# Reading a minibinder interface on a GST N-terminal domain-containing protein

Target, a GST N-terminal domain-containing protein: MIVKALRVGLGQLIIFIDFITRPGKKQRPTEAQAQVEQAARSLTLYQFHACPFCVKTRRTLRRLNVPVALRDAKNNEQDRQALLEQGGRIKVPCLRIEENGETTWMYESKVIIDYLDKRFSAA

Starting minibinder, 70 residues: HPSPWEMSDEGRRLTKELFDLVDNGEEDADVFFDSFDKLIDYAEKHGNLLALRLAQIAGIEYILKVLLGQ

Structure prediction before any mutation:
């Protein structure tokens, strides 16, 4: 109804603003970028496409040029259930980190962005 | 006939709650959109165009603040 139409419209506005204000990607020497891409294979971002803080997190990934896999926790029941059962709650964005035989589910866009900046800004 | 440009105390309270979330930079989008939906439901129930426009303004401002405020 009116609420759903306005929510869809705001979602399209978010995507439009993101597109026209898209940050430039970080450039690295080929070997450094290959290491970043290898590290990124351990990372998966659970997100909604038009969620503002998910967009903000994806903008950070773009700026840092870190190609992290995306999962659609809004429309994919399996991804949503994994987020609830393994992560503990259905809340996005959430970064799944699978390294050294351990799995970490990191919630809150600010925490995720700080983590990504600390890990990849100097890389 | 209540004017579509005048709000009851309920409408004013919902509006204040929503814009407080925008002004405070609410980091939980679900909290923001729950408040957003309440004001839109009020606007629809009462045929209130002011509440509808204020909700739209709040939504746009929130989005801009989240994406470009950093």
């Amino acid at each position: 109804m009116i609420v759903k139409a306005l929510r869809v419209g705001l979602g399209q506005l978010i995507i439009f603003i993101d597109f026209i204000t898209r940050p430039g990607k970080k450039q690295r020497p080929t070997e450094a970028q290959a290491q970043v891409e290898q590290a990124a294979r351990s990372l998966t971002l659970y997100q909604f496409h038009a969620c503002p803080f998910c967009v903000k997190t994806r903008r950070t990934l773009r700026r840092l040029n870190v190609p992290v896999a995306l999962r659609d926790a809004k429309n994919n029941e399996q991804d949503r259930q994994a987020l609830l059962e393994q992560g503990g709650r259905i809340k996005v964005p959430c970064l799944r980190i699978e390294e050294n035989g351990e799995t970490t589910w990191m919630y809150e866009s600010k925490v995720i962005i700080d983590y990504l900046d600390k890990r990849f800004s100097a890389a | 006939h209540p004017s579509p440009w005048e709000m009851s105390d309920e409408g004013r309270r919902l509006t204040k709650e929503l814009f407080d979330l925008v002004d405070n930079g609410e980091e939980d989008a679900d909290v923001f959109f729950d408040s957003f939906d309440k004001l839109i439901d009020y606007a629809e129930k009462h045929g209130n165009l002011l509440a509808l426009r204020l909700a739209q303004i709040a939504g746009i401002e929130y989005i801009l603040k989240v994406l470009l405020g950093q």

The site is mostly helical. Target I2, V3, L6, L10, L13, I14 and I17 form a hydrophobic strip, and target P52 and F53 offer another nonpolar patch. The binder covers both with helices 2 and 3, while its D37 and D28 form salt bridges with target R7 and K91, respectively.

All structures and binding effects here are computed, and none has been tested experimentally. Each mutant is compared with its parent, the best design up to that point.

## The faces of helices 2 and 3

Binder F33 lies against target R7, L10 and P52, and binder Y62 against target F53. What happens with F33Y and Y62F together?

Result: The pair is predicted to improve binding and is carried forward. Y33 keeps target R7 and P52 but leaves L10, while F62 reaches both P52 and F53. Binder I63, V66 and L67 add contacts with target L13, K56 and D18, respectively. Helix 3 may sit more snugly, though neither edit can be credited alone.

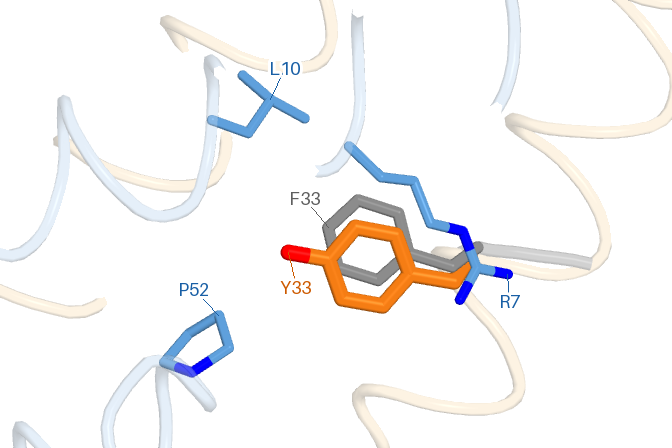
F33Y beside target R7, L10 and P52, with the old side chain gray, the new one orange and target residues blue. Dashes in these pictures mark polar contacts in a single prediction; the text counts only contacts that most of the models share.

Binder D41, in helix 2, only grazes target V3. How does D41K fare?

Result: The mutant scores above the parent and replaces it. K41 rests against target V3, plausibly because lysine's long hydrocarbon stem offers a nonpolar surface that aspartate lacks.

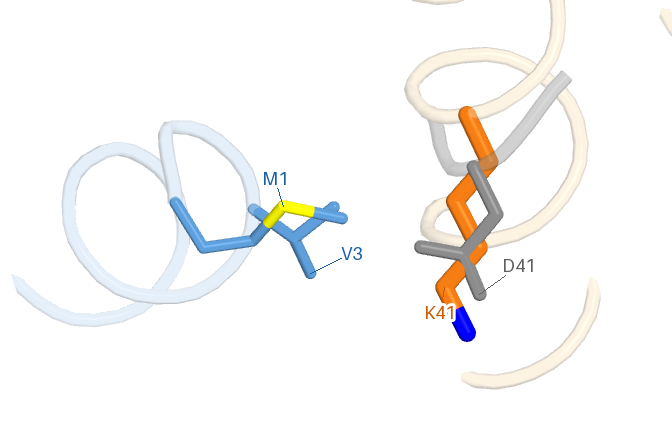
D41K with target M1 and V3.

In this parent, Q56 of helix 3 makes only marginal contact with target L6. What does Q56I do?

Result: It is expected to enhance affinity, and the edit is kept. I56 packs against target L6, and a hydrocarbon side chain probably suits that leucine better than a polar amide does.

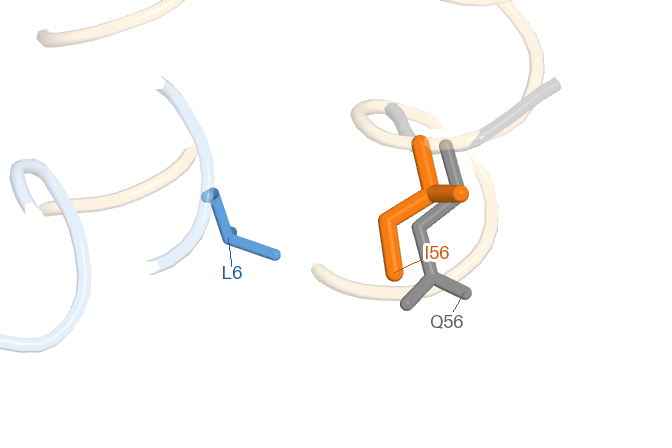
Q56I next to target L6.

## The loop before helix 2 and the central strip

In the binder's loop, E26 brushes target F53 and D28 pairs with target K91, while F36 in helix 2 covers target L6 and L10. What follows from E26N, D28P and F36K?

Result: The mutant scores far below the parent and is set aside. It cannot be placed reliably on the target, so its contacts are unknown. Putting a charge on the hydrophobic strip is a likely cost, but removing a salt bridge or constraining the loop with proline could also contribute.

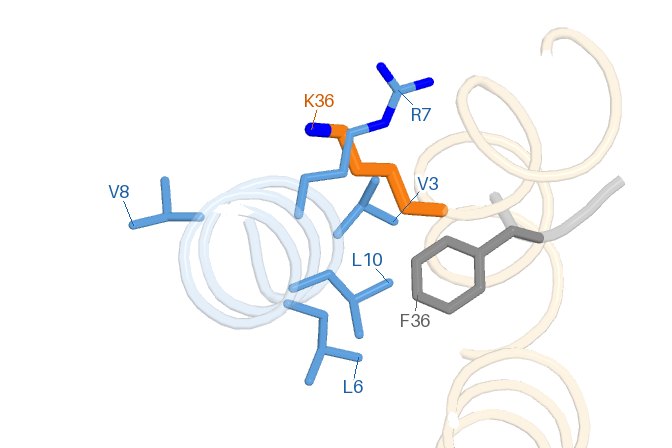
F36K laid onto the parent's pose, near target L6, R7 and L10.

Binder I60, in helix 3, lightly touches target L10 and L13. How does I60V compare?

Result: Predicted binding is essentially unchanged, and the parent keeps I60. Valine meets the same residues just as lightly, suggesting that the extra carbon of isoleucine contributes little.

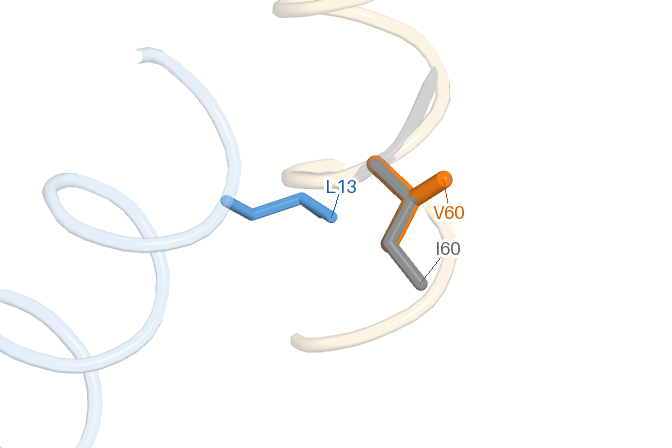
I60V near target L13.

Binder A29, early in helix 2, sits against target F53, which binder E26 skims. What is the effect of E26D with A29I?

Result: These edits are expected to reduce affinity and are dropped. D26 remains peripheral, while I29 contacts target C51, P52 and F53. Binder D28 gains packing with target K91 and binder F36 with target R7, but binder D30 loses its salt bridge to K91. The bulkier residue at 29 may displace this end of the helix.

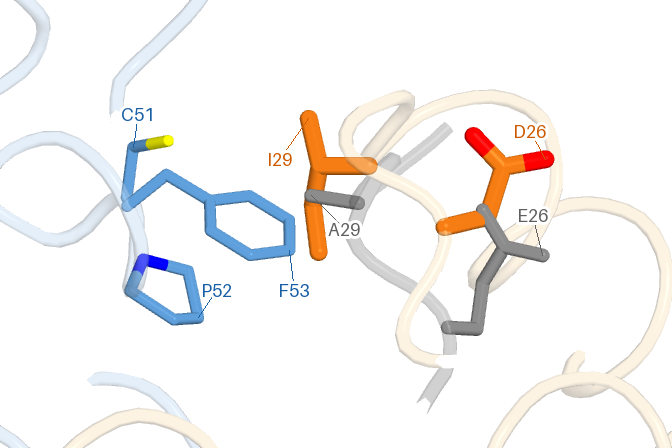
A29I and E26D with target C51, P52 and F53.

## Helix 3 and the aromatic contacts

Binder V66 nestles against target P52, F53 and K56. What does V66M change?

Result: It is predicted to impair binding severely, so valine stays. M66 touches the same residues, and the contacts alone do not explain the loss. A compact, branched side chain may fit here better than a long, flexible one.

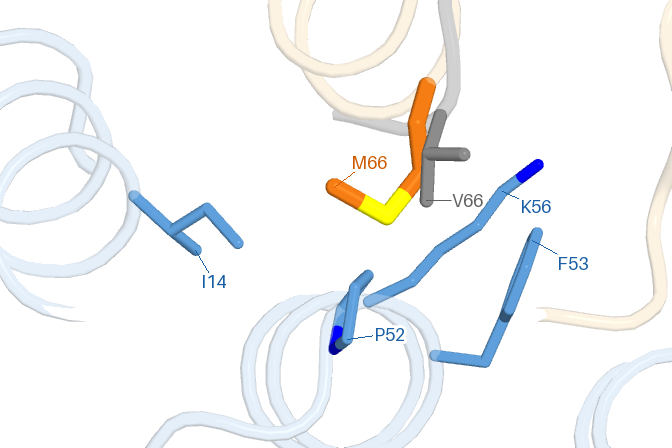
V66M among target I14, P52, F53 and K56.

Binder I56 leans on target L6. How does its isomer perform in I56L?

Result: The mutant scores about level with the parent, which retains I56. Leucine also meets target L6. Together with Q56I, this suggests that hydrophobic character matters more here than the position of the branch.

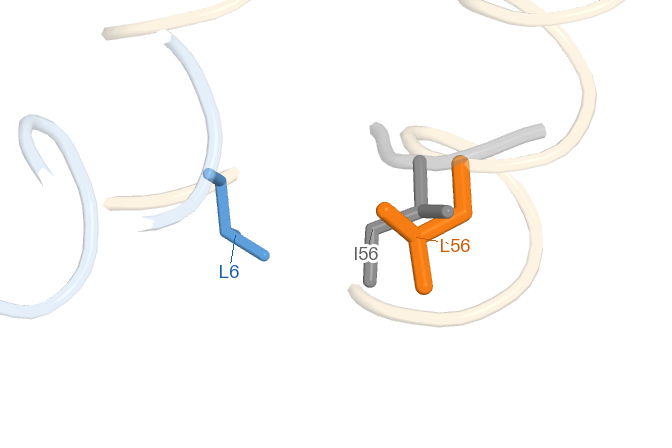
I56L beside target L6.

In helix 3, binder F62 covers target P52 and F53, and binder L68 contacts target T21. What comes of F62I with L68V?

Result: A large reduction in affinity is expected, and neither edit is kept. I62 retains its partners, but V68 has no lasting contact and binder L67 loses target V55. Binder E27 gains a salt bridge to target K56 and a hydrogen bond to target S109, and binder V66 reaches target I14. These gains apparently cannot offset poorer packing by one or both smaller side chains.

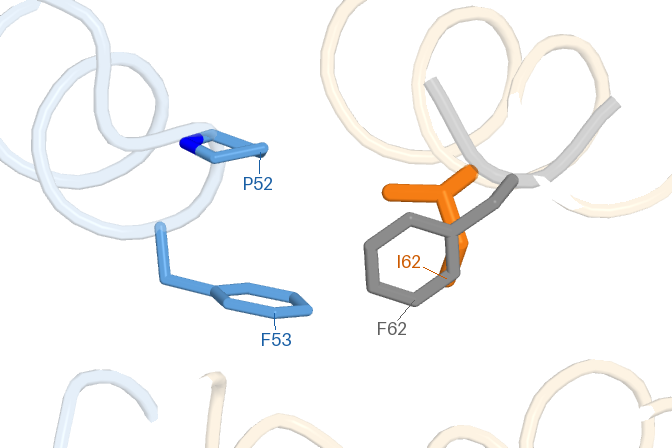
F62I against target P52 and F53.

Binder F36 spans target L6 and L10, while binder F62 spans target P52 and F53. What happens with F36I and F62Y?

Result: This mutant falls far below the parent, and both phenylalanines stay. I36 reaches only target L6, Y62 reaches only target F53, and binder I56 comes away from L6. Isoleucine may be too short to replace the ring at 36, and a hydroxyl may be unwelcome at 62, but their shares cannot be separated.

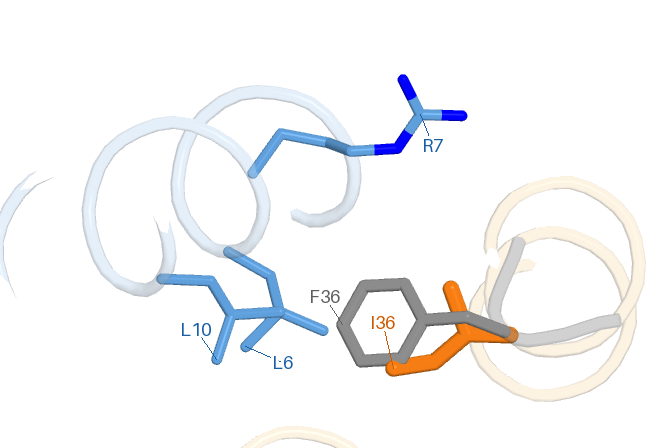
F36I with target L6, R7 and L10.

## The rim and the middle of the interface

Binder E27, in the loop, grazes target F53 and K110, while S35 in helix 2 has no persistent target contact. What do E27M and S35A do?

Result: They are predicted to impair binding, and the parent stands. M27 only skims target F53, and A35 remains out of contact. Binder E26 and D28 gain packing with target K110 and K91, respectively, but binder D30 loses its salt bridge to K91. Removing negative charge near these lysines may be part of the cost.

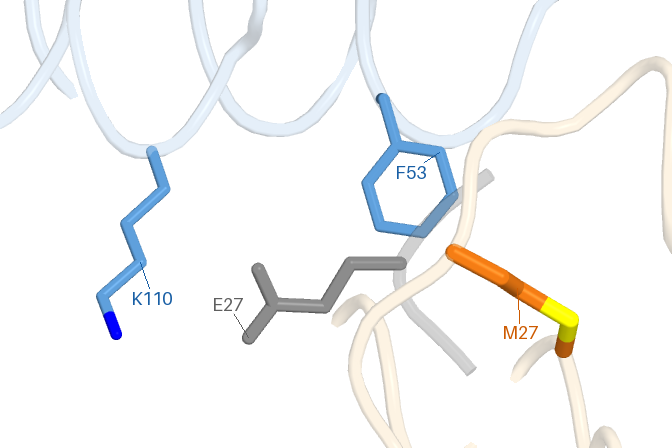
E27M near target F53 and K110.

Binder E44 in helix 2 lies against target I2, and I63 in helix 3 against target L10, L13 and I14. How do E44K and I63F fare?

Result: The pair is expected to reduce affinity sharply and is discarded. K44 scarcely reaches target I2, while F63 trades target L13 for P52. Binder I40, K41 and F62 lose target I2, V3 and P52, respectively. Such scattered losses suggest that a large central ring shifts the binder, although the charge reversal could also matter.

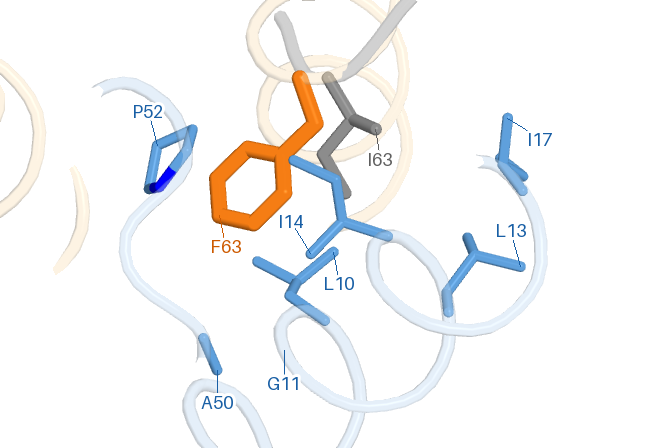
I63F among target L10, L13, I14 and P52.

## Along helix 2 and its surroundings

Binder I40 contacts target I2, V3 and L6. Neither S8, in a binder loop, nor I57, in helix 3, touches the target consistently. What is the effect of S8D, I40V and I57E?

Result: Binding is predicted to improve, and this mutant becomes the parent. V40 keeps the same partners, and D8 and E57 stay off the interface, so the contacts offer no explanation. A subtly better fit at 40 or an effect on the binder's own fold or charge is possible.

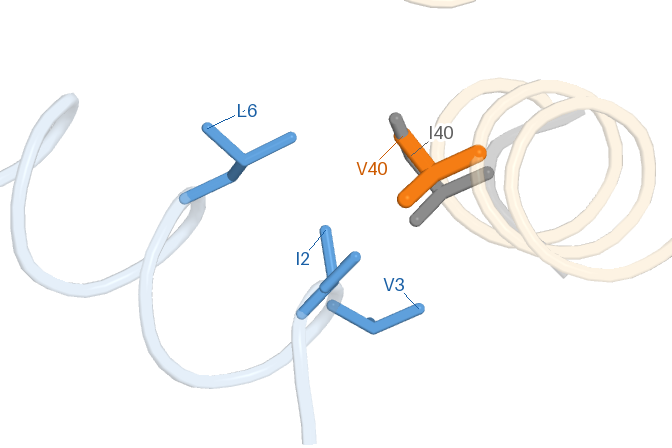
I40V with target I2, V3 and L6.

Binder A29 still rests on target F53. What does A29F do on its own?

Result: It scores far below the parent, so alanine remains. F29 touches target F48, C51, P52 and F53, but binder Y33 loses target P52. As with A29I, added bulk seems to disturb neighboring interactions, and touching more residues need not mean fitting better.

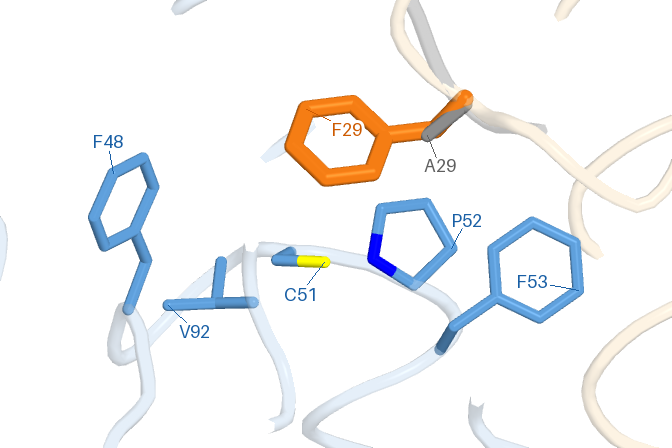
A29F beside target F48, C51, P52 and F53.

Binder E44 meets target I2. In helix 3, binder L52 brushes target I2 and L6, and binder L64 brushes target I17. What follows from E44V, L52M and L64M?

Result: Lower affinity is expected, and the edits are not kept. V44 still meets target I2, the methionines remain marginal, and binder V40 loses I2. That loss, or valine's modest tendency to form helices, may contribute.

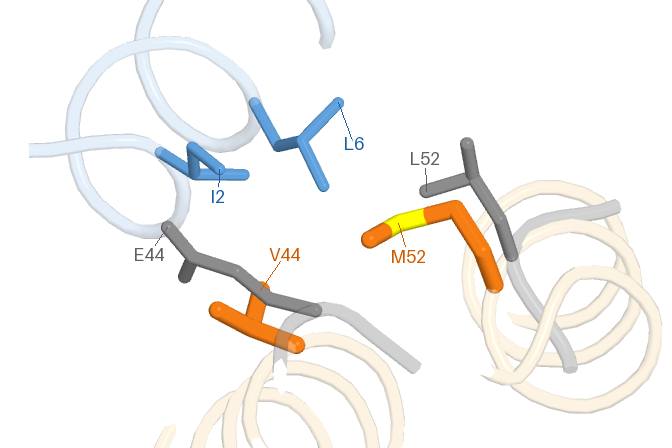
E44V and L52M with target I2 and L6.

Binder E26 skims target F53, binder A29 packs against it, and binder D30 pairs with target K91. How does a mutant with E26K, A29I and D30G compare?

Result: It scores below the parent, which is retained. K26 stays peripheral and I29 adds target C51 and P52, but G30 makes no stable contact and binder D28 also loses its bridge to K91. Binder Y33 and V66 lose target P52 and K56, respectively. Binder E27 gains hydrogen bonds to target S109 while approaching the like charge of target E108. The lost salt bridges and crowding at 29 are both plausible causes.

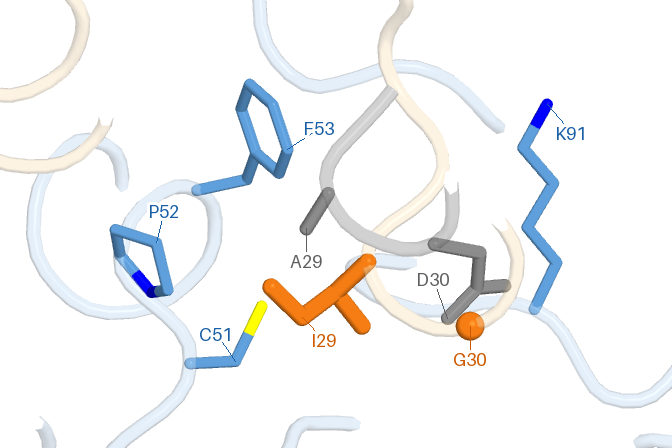
A29I and D30G with target C51, P52, F53 and K91.

Binder Y33 lies on target R7 and P52, while G59 in helix 3 just reaches target L10. What happens with Y33D and G59K?

Result: The edits are predicted to impair binding greatly and are rejected. No dependable bound arrangement emerges. Losing the aromatic surface at 33 and putting a long, charged side chain beside target L10 could each disrupt the packing.

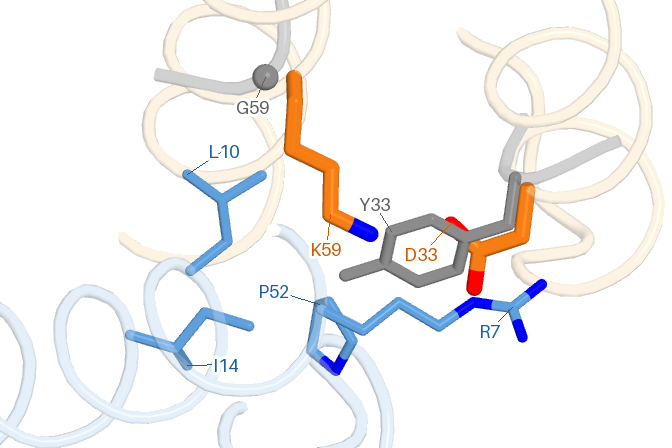
Y33D and G59K near target R7, L10, I14 and P52.

Binder V40 sits among target I2, V3 and L6. What does V40Y do?

Result: A steep drop in affinity is expected, so valine stays. Y40 keeps those partners and binder D34 gains a salt bridge with target R7, but binder E44 and I56 lose target I2 and L6, respectively. Since both isoleucine and valine fit here, the larger ring probably pushes its neighbors off the target.

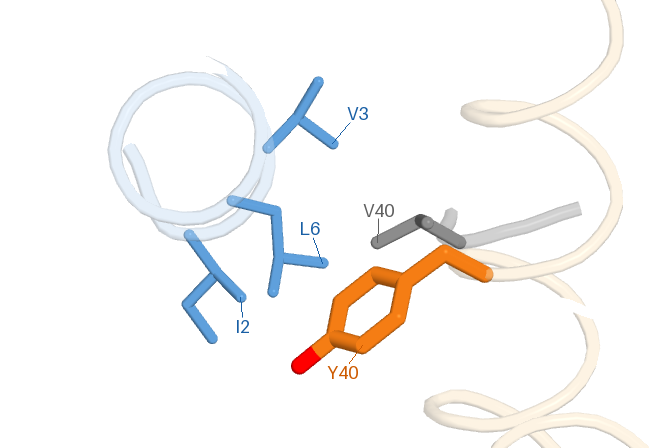
V40Y against target I2, V3 and L6.

## The interface as a whole

The best design carries S8D, F33Y, I40V, D41K, Q56I, I57E and Y62F. It scores far above the start, and its interface is predicted with confidence.

Final sequence: HPSPWEMDDEGRRLTKELFDLVDNGEEDADVFYDSFDKLVKYAEKHGNLLALRLAIEAGIEFILKVLLGQ

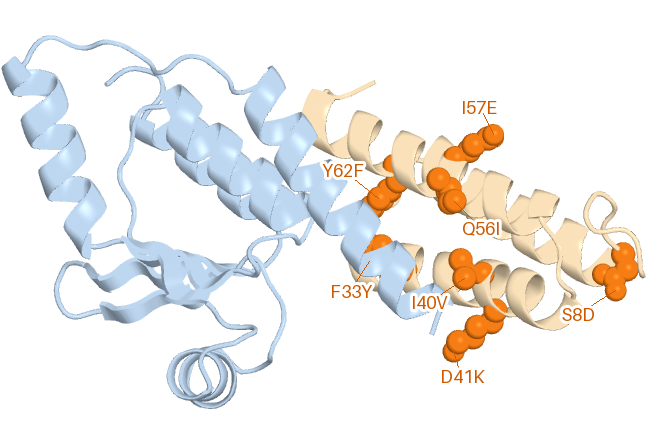
The final complex, with the target pale blue, the binder pale orange and side chains that differ from the start as orange spheres.

Along the target's hydrophobic strip, the predictions favor nonpolar side chains of matching size. On the binder, that means phenylalanine at 36, a compact branched residue at 40, isoleucine or leucine at 56, and aliphatic residues such as I63, L67 and L68. Lysine is preferred to aspartate at binder position 41, beside target V3.

Around target P52 and F53, the favored binder has a small A29, an aromatic ring at 33, phenylalanine at 62 and valine at 66. It also keeps acidic partners for the target's basic residues, with D28 and D30 facing target K91 and D37 facing target R7.

The predictions argue against extra bulk at binder positions 29, 40 and 66. With less certainty, because those edits come in combinations, they also disfavor a ring at 63, charges at 33, 36 or 59, and loss of the salt bridges to target K91. Added contacts are no advantage in these models when they come at the expense of the surrounding fit.